Mutating a nanobody against a DUF7674 family protein

The target is a DUF7674 family protein from Actinomycetes, possibly a single domain of it.

Target sequence: MKNETEQFVTNLVQEFPSLRPILAESLEDNFGEMLPHLVMSDIVRWLANRSLQDRGLAGAILSWLESAYGEGSNEVQELIVVSGVEMIPDPGDPGSYLRDLLGPQLRATDPWRGTSKCEDE

Starting nanobody, numbered sequentially along the chain: QVQLQESGGGLVQPGGSLRLSCAASGSSGIIIAMGWYRQAPGKQRELVAAITYLGKTKYADSVKGRFTISRDNAKNTVYLQMNSLKPEDTAVYYCTARYLGSEGDYWGQGTQVTVSS

All structures and effects here come from a prediction model, not from measurement, and real binding may differ.

Step 1 is I32->M + K58->L. The binder's I32, in CDR1, touches target T109, and its K58, in CDR2, lies against target W112. Does this variant bind more tightly or more loosely than the starting design, our baseline?

Prediction: More loosely. The model cannot place it with confidence. Methionine is longer and more flexible than isoleucine, and leucine removes a charge, but the two effects can't be separated.

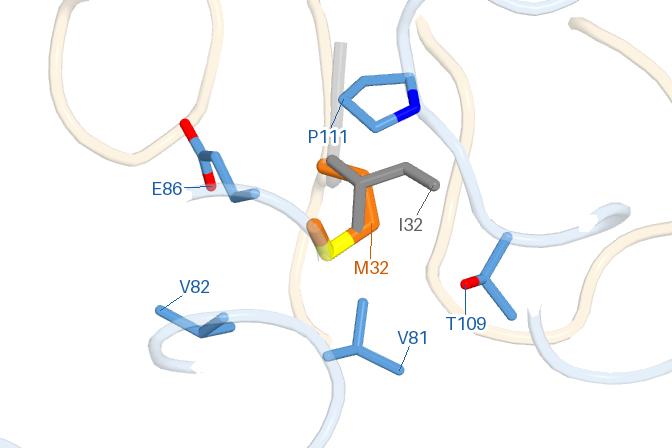
I32->M near target V81, T109 and P111, with the old side chain gray, the new one orange and target residues blue. Each close-up shows one of several predicted models, with close polar atoms joined by dashes; a bond that most other predictions lack is treated as absent in the text.

Step 2 is A33->L + K58->N. A33, in CDR1, touches target P111, and K58 rests on target W112. Is the effect on affinity enhancing, neutral or detrimental?

Prediction: Enhancing, and both mutations join the baseline. L33 reaches target P111 and W112, N58 touches W112 and K117, and binder I32 trades T109 for P111. Leucine may cover more of the proline and tryptophan rings, while asparagine removes a positive charge near a target lysine. Either could be responsible.

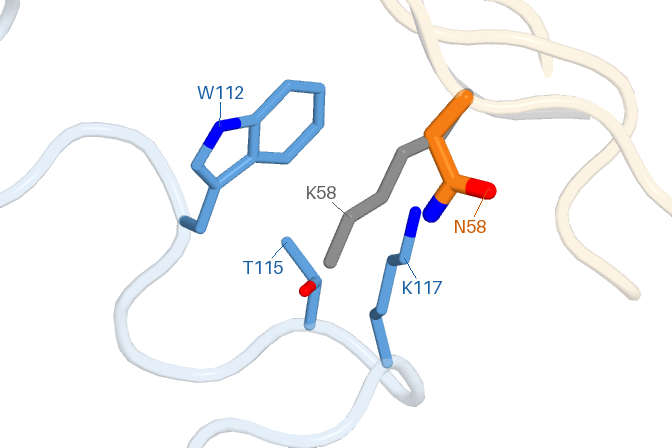
K58->N beside target W112, T115 and K117.

Step 3 is I32->F + L33->V. Both CDR1 residues touch target P111, and L33 also meets W112. Keep or toss?

Prediction: Toss; binding worsens sharply, with no reliable pose. An aromatic ring could crowd position 32, and valine could fall short at 33.

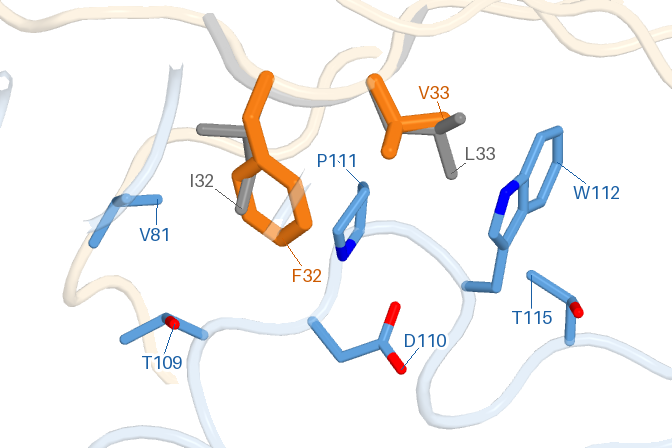
I32->F + L33->V laid onto the baseline pose, near target V81, T109, P111 and W112.

Step 4 is I32->K, again at the CDR1 residue against target P111. Is this a weaker or stronger partner?

Prediction: Much weaker, it appears. No convincing complex forms. A long, charged side chain probably fits poorly into a spot bordered by the target's proline and valine.

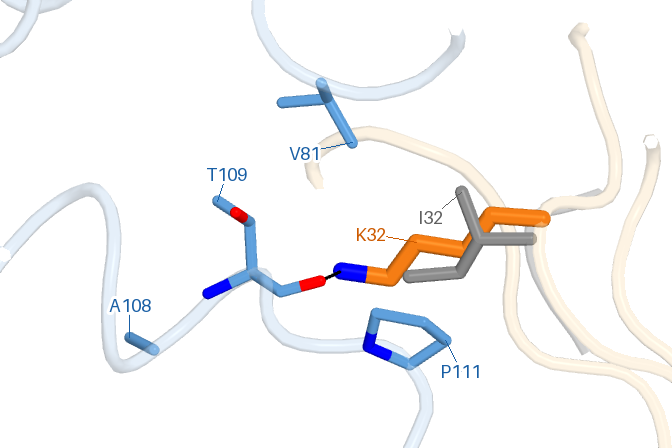
I32->K near target V81, A108, T109 and P111.

Step 5 is I32->F alone, putting a ring where isoleucine meets target P111. Is binding tighter or looser?

Prediction: Far looser, with the placement uncertain. Phenylalanine could therefore account for step 3 without the valine. Being hydrophobic is not enough here, and bulk is a likely problem.

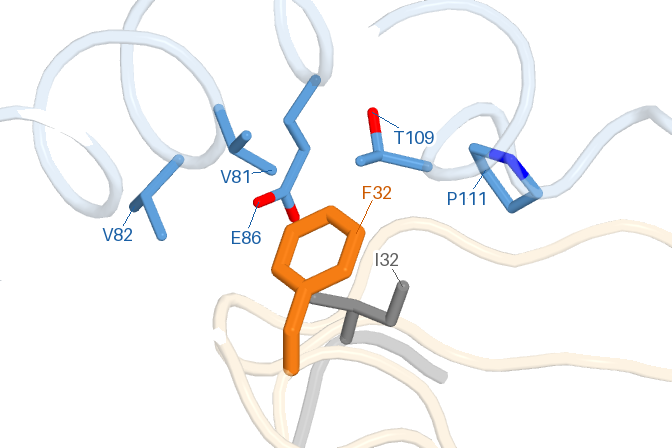
I32->F near target V81, V82, T109 and P111.

Step 6 is N58->F + L100->F. N58 touches target W112 and K117, while L100, in CDR3, leans on the target's helical E78, V81 and T109. How should we classify the effect?

Prediction: Strongly detrimental. The model finds no dependable binding arrangement. Either rigid ring might need more room than its site offers.

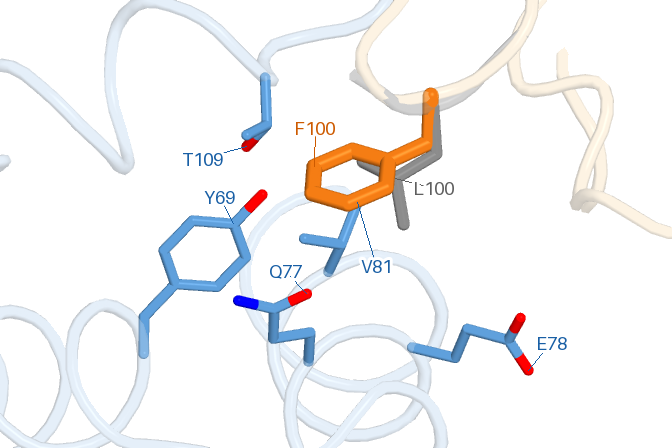
L100->F laid onto the baseline pose, near target Y69, E78, V81 and T109.

Step 7 is T52->F. This CDR2 threonine hydrogen-bonds to target E86 and nestles against P111 and W112. Is the mutation worth keeping?

Prediction: No; binding is much worse, and the pose is unresolved. Phenylalanine has no hydroxyl to offer the glutamate and is probably too large for the gap.

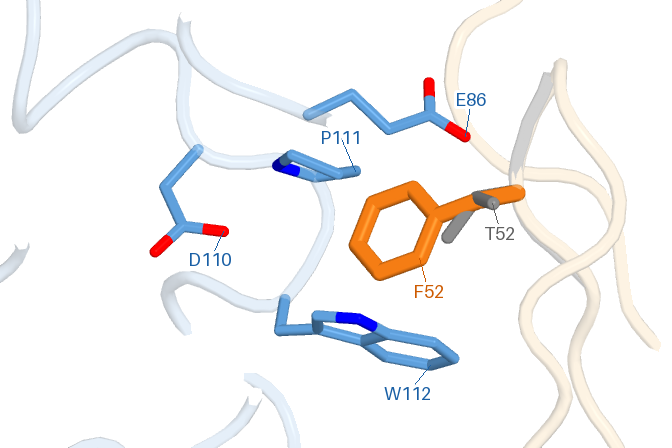
T52->F laid onto the baseline pose, near target E86, P111 and W112.

Step 8 is A50->G + R98->P. A50, in CDR2, touches target W112, and R98, in CDR3, hydrogen-bonds to the backbone of target P111 and R113. Weaker partner or stronger?

Prediction: Far weaker, it seems, with no trustworthy pose. Proline cannot donate those hydrogen bonds and may distort the base of CDR3, though the pair doesn't isolate it.

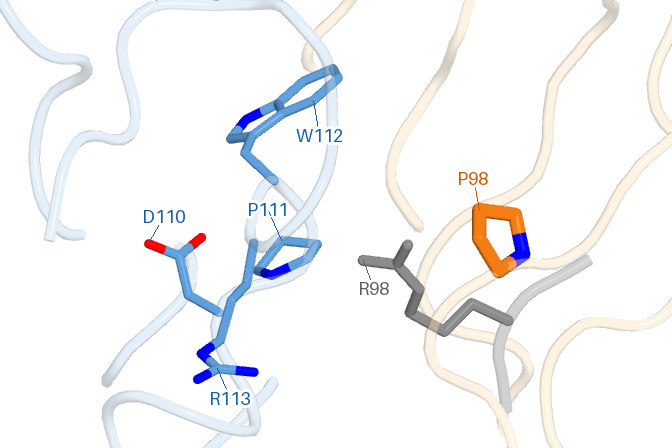
R98->P laid onto the baseline pose, near target D110, P111, W112 and R113.

Step 9 is N58->Q + L100->K. N58 sits by target W112 and K117, and L100 by target E78, V81 and T109. Does the grip tighten or loosen?

Prediction: It loosens considerably, and the model cannot settle on a complex. Lysine might seem a match for the target's E78, but it sacrifices leucine's nonpolar fit against V81. The longer amide at binder position 58 could also be at fault.

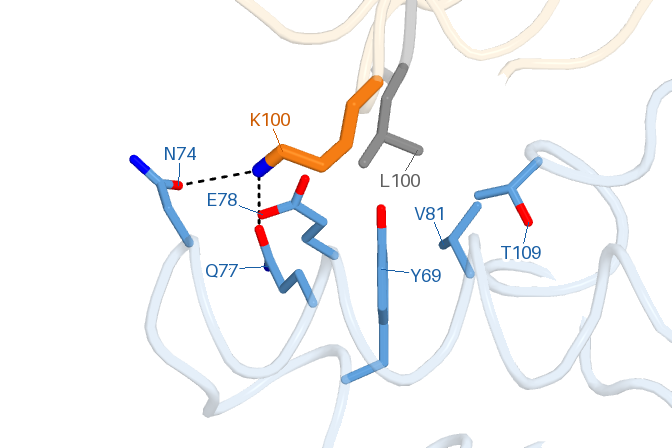
L100->K near target Y69, Q77, E78, V81 and T109.

Step 10 is T52->V, a swap of nearly equal size at the residue that bonds to target E86 and touches P111 and W112. Enhancing, neutral or detrimental?

Prediction: Highly detrimental, leaving the docking in doubt. Valine is essentially threonine with a methyl in place of the hydroxyl, so the hydroxyl appears important in this pose. That also fits the phenylalanine result.

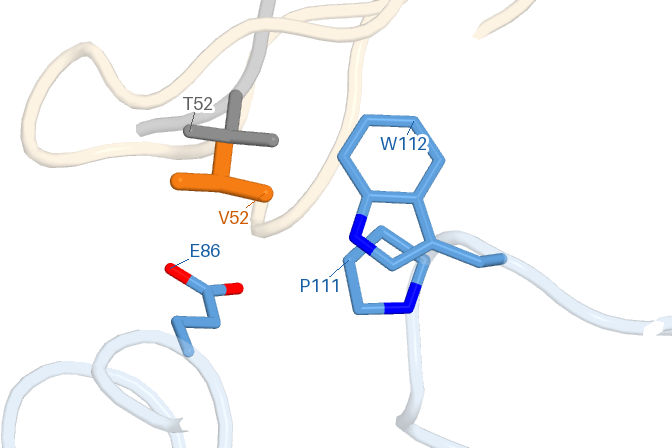
T52->V beside target E86, P111 and W112.

Step 11 is L33->I, which moves the branch point of a side chain touching target P111 and W112. Keep it or toss it?

Prediction: Either; binding is about the same, so L33 stays. The pose shifts, and I33 retains only target P111. Binder A50 and T52 also leave W112, while I32 moves to target T109, A50 finds P111 and L54 finds V82. Gains and losses seem to cancel.

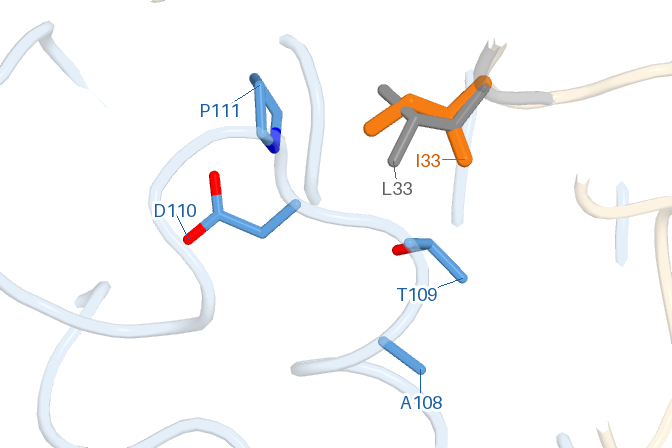
L33->I with the old binder laid onto the new pose, near target T109, D110 and P111.

Step 12 is G55->D + L100->E. G55, in CDR2, only grazes target E86, and L100 contacts target E78, V81 and T109. Is the variant a stronger or weaker partner?

Prediction: Much weaker, without a credible pose. Each mutation puts a negative charge near a target glutamate, so repulsion is plausible. Losing glycine's flexibility or leucine's packing may contribute.

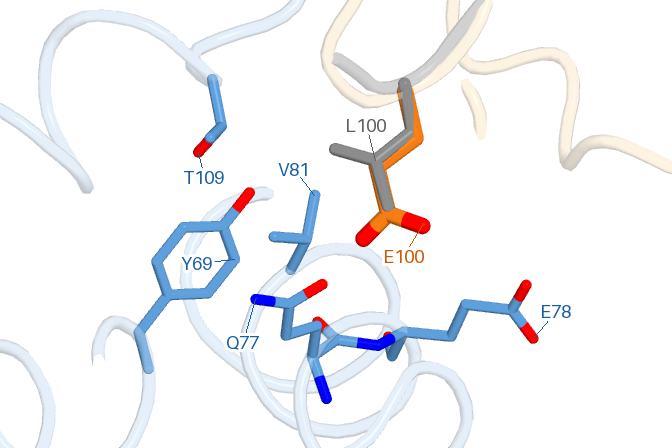
L100->E laid onto the baseline pose, near target Q77, E78, V81 and T109.

Step 13 is A50->G alone, removing the CDR2 methyl that touches target W112. Tighter or looser than the baseline?

Prediction: Neither; it binds about as well, and A50 stays. G50 makes no consistent contact. In a shifted pose, binder L33 and T52 leave target W112, I32 exchanges P111 for V81 and T109, and L54 gains V82. The methyl looks dispensable, which points toward R98->P as the trouble in step 8.

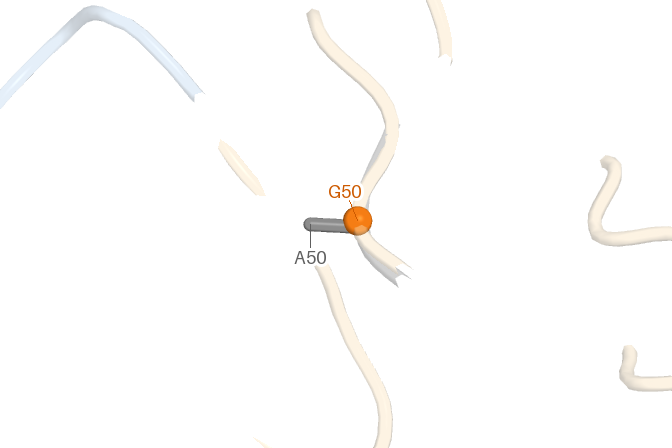
A50->G with the old binder laid onto the new pose, and no target residue near enough to draw.

Step 14 is I32->V, trimming one carbon from the side chain on target P111. What is the effect on affinity?

Prediction: Detrimental, and the pose becomes unreliable. Since smaller and larger replacements have both lost ground, position 32 seems sensitive to exact shape.

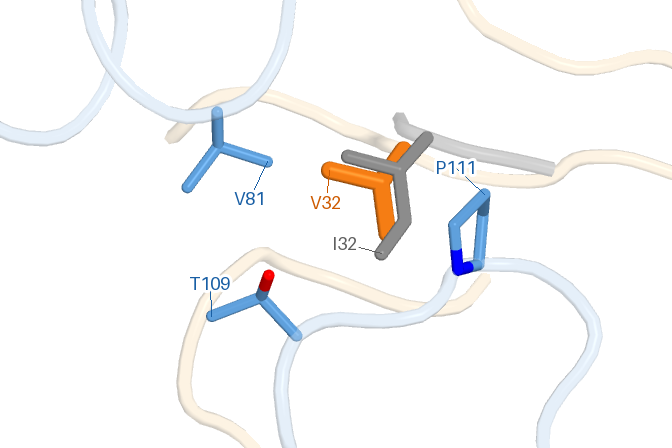
I32->V near target V81, T109 and P111.

Step 15 is A50->H, placing a polar ring where alanine meets target W112. Does it stay or go?

Prediction: It goes; binding worsens. H50 touches target P111 instead, and the other contacts rearrange just as they do with glycine. The shift alone therefore doesn't explain the loss, and the site may simply prefer a small residue.

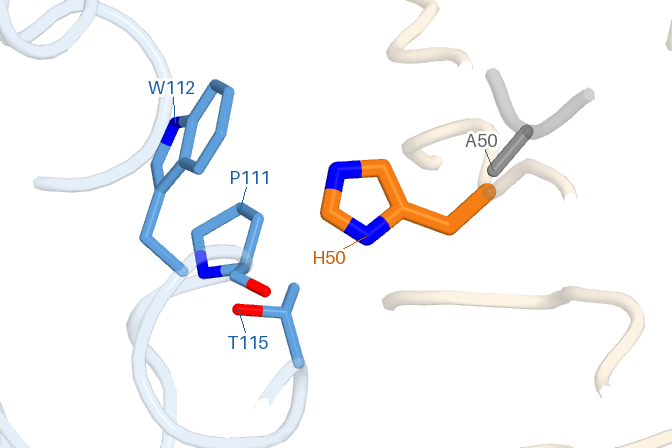
A50->H near target P111, W112 and T115.

Step 16 is Y53->R. This CDR2 tyrosine rests on target V82. Does arginine make a weaker or stronger partner?

Prediction: Stronger, it appears, and R53 enters the baseline. It only brushes target E78 and E86, though its charge may suit that acidic surface. The pose moves too: binder I32 leaves P111 for V81 and T109, A50 gains P111, I30 loses E78 and L33 loses W112. No single contact clearly explains the gain.

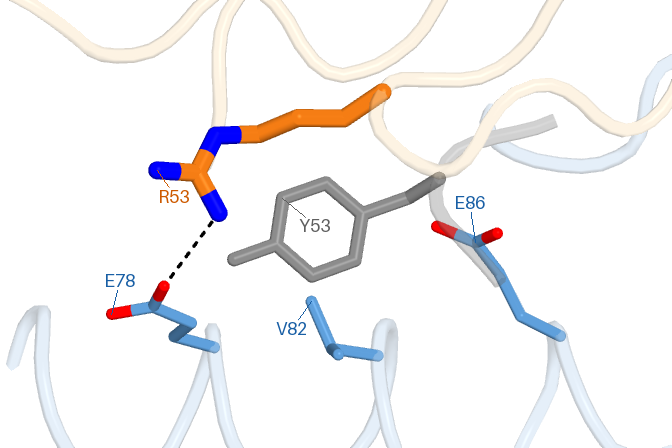
Y53->R near target E78, V82 and E86.

Step 17 is R98->N. In the shifted baseline, this CDR3 arginine lies against target A108. Is the variant's hold tighter or looser?

Prediction: Tighter, so N98 is carried forward. It keeps the A108 contact, and binder L33 gains target T109. Removing a positive charge near target R113 may help, without the backbone restriction of proline. That is tentative, since binder T52 loses its hydrogen bond to target E86, and K56 loses one to the I88 backbone.

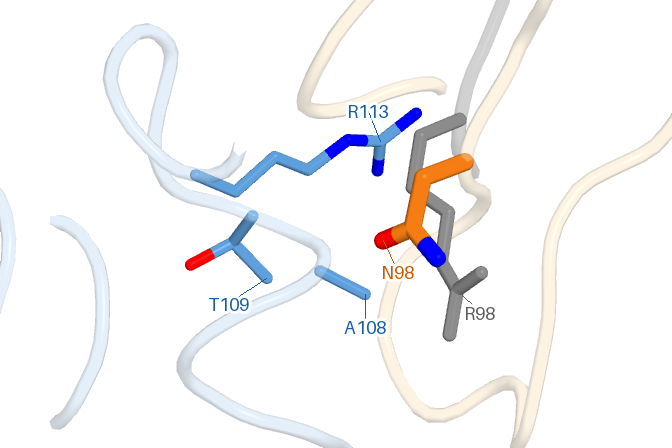
R98->N near target A108, T109 and R113.

Step 18 is L33->G + L54->F. L33 now spans target T109, D110, P111 and R113, and L54, in CDR2, touches target V82. Does affinity rise, hold or fall?

Prediction: It falls steeply, and no pose is convincing. Glycine strips away a well-connected side chain, while phenylalanine may crowd the target's helix. Neither is tested alone.

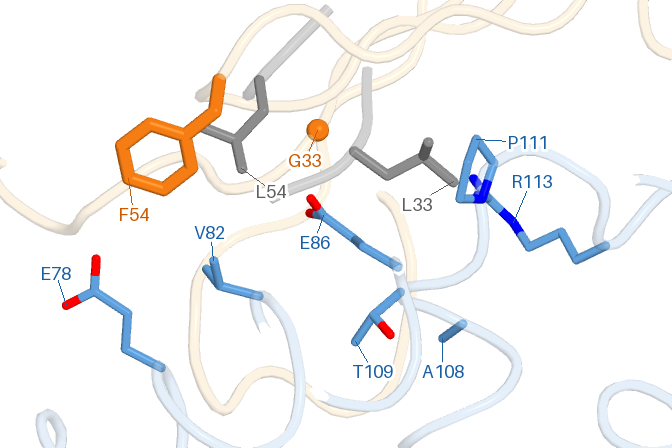
L33->G + L54->F near target V82, E86, T109, P111 and R113.

Step 19 is I32->P + R53->Y, which restores the original tyrosine. I32 touches target V81 and T109, and R53 by now forms a salt bridge with target E78. Keep or toss?

Prediction: Keep; binding improves greatly, and this becomes the baseline. P32 holds both of isoleucine's contacts, and Y53 makes a backbone hydrogen bond to target E86. Binder T52 regains its bond to E86, S28 adds a backbone bond to N74 and I30 returns to E78, while L100 loses Y69. Proline may brace CDR1 in a useful shape that the other replacements could not, but the pose has changed since those steps, and the credit belongs to the pair.

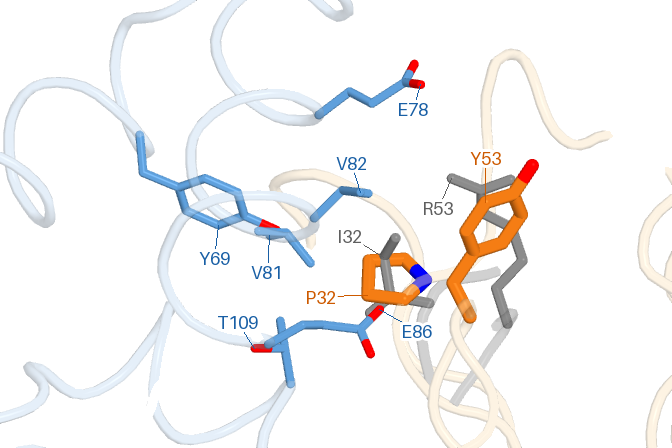
I32->P + R53->Y near target E78, V81, V82, E86 and T109.

The best design carries I32->P + A33->L + K58->N + R98->N. It is predicted to bind far better than the start, with a confidently modelled interface.

Final sequence: QVQLQESGGGLVQPGGSLRLSCAASGSSGIIPLMGWYRQAPGKQRELVAAITYLGKTNYADSVKGRFTISRDNAKNTVYLQMNSLKPEDTAVYYCTANYLGSEGDYWGQGTQVTVSS

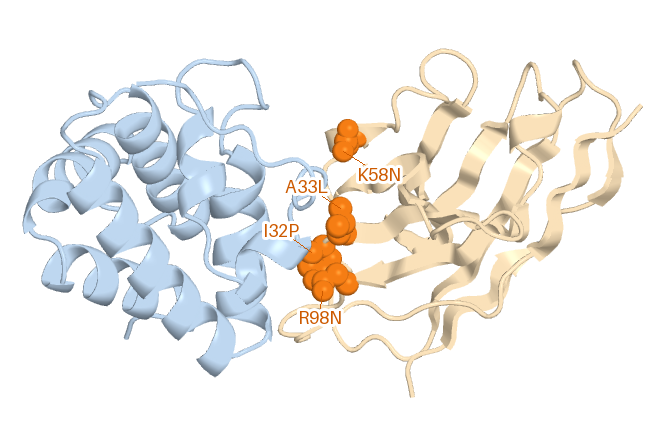
The final complex, with the target pale blue, the binder pale orange and side chains that differ from the start as orange spheres.

So what does this target want? On its helices, the predictions favor compact nonpolar side chains: binder P32 against target V81 and T109, L54 against V82, I30 against E78 and L100 against N74 and Q77. They also favor hydrogen bonds around target E86, supplied by the hydroxyl of binder T52, backbone bonds involving Y53 and L54, and K56, which also forms a salt bridge with target D90.

Along the target's loop from D110 to R113, the models favor leucine at binder position 33, or isoleucine in the pose where it was tried, and a small residue at 50. Binder N58 hydrogen-bonds to target W112 and the P111 backbone, while framework Y37 and CDR3 D105 engage target R113. In the later pose, neutral asparagine is preferred to arginine at binder position 98.

The predictions argue against long or bulky side chains at binder position 32, and against valine there too, as well as histidine at 50 and losing the hydroxyl at 52. Replacing L100, adding acids near target E78 and E86, and putting proline at 98 also look risky, although those mutations appear only in pairs.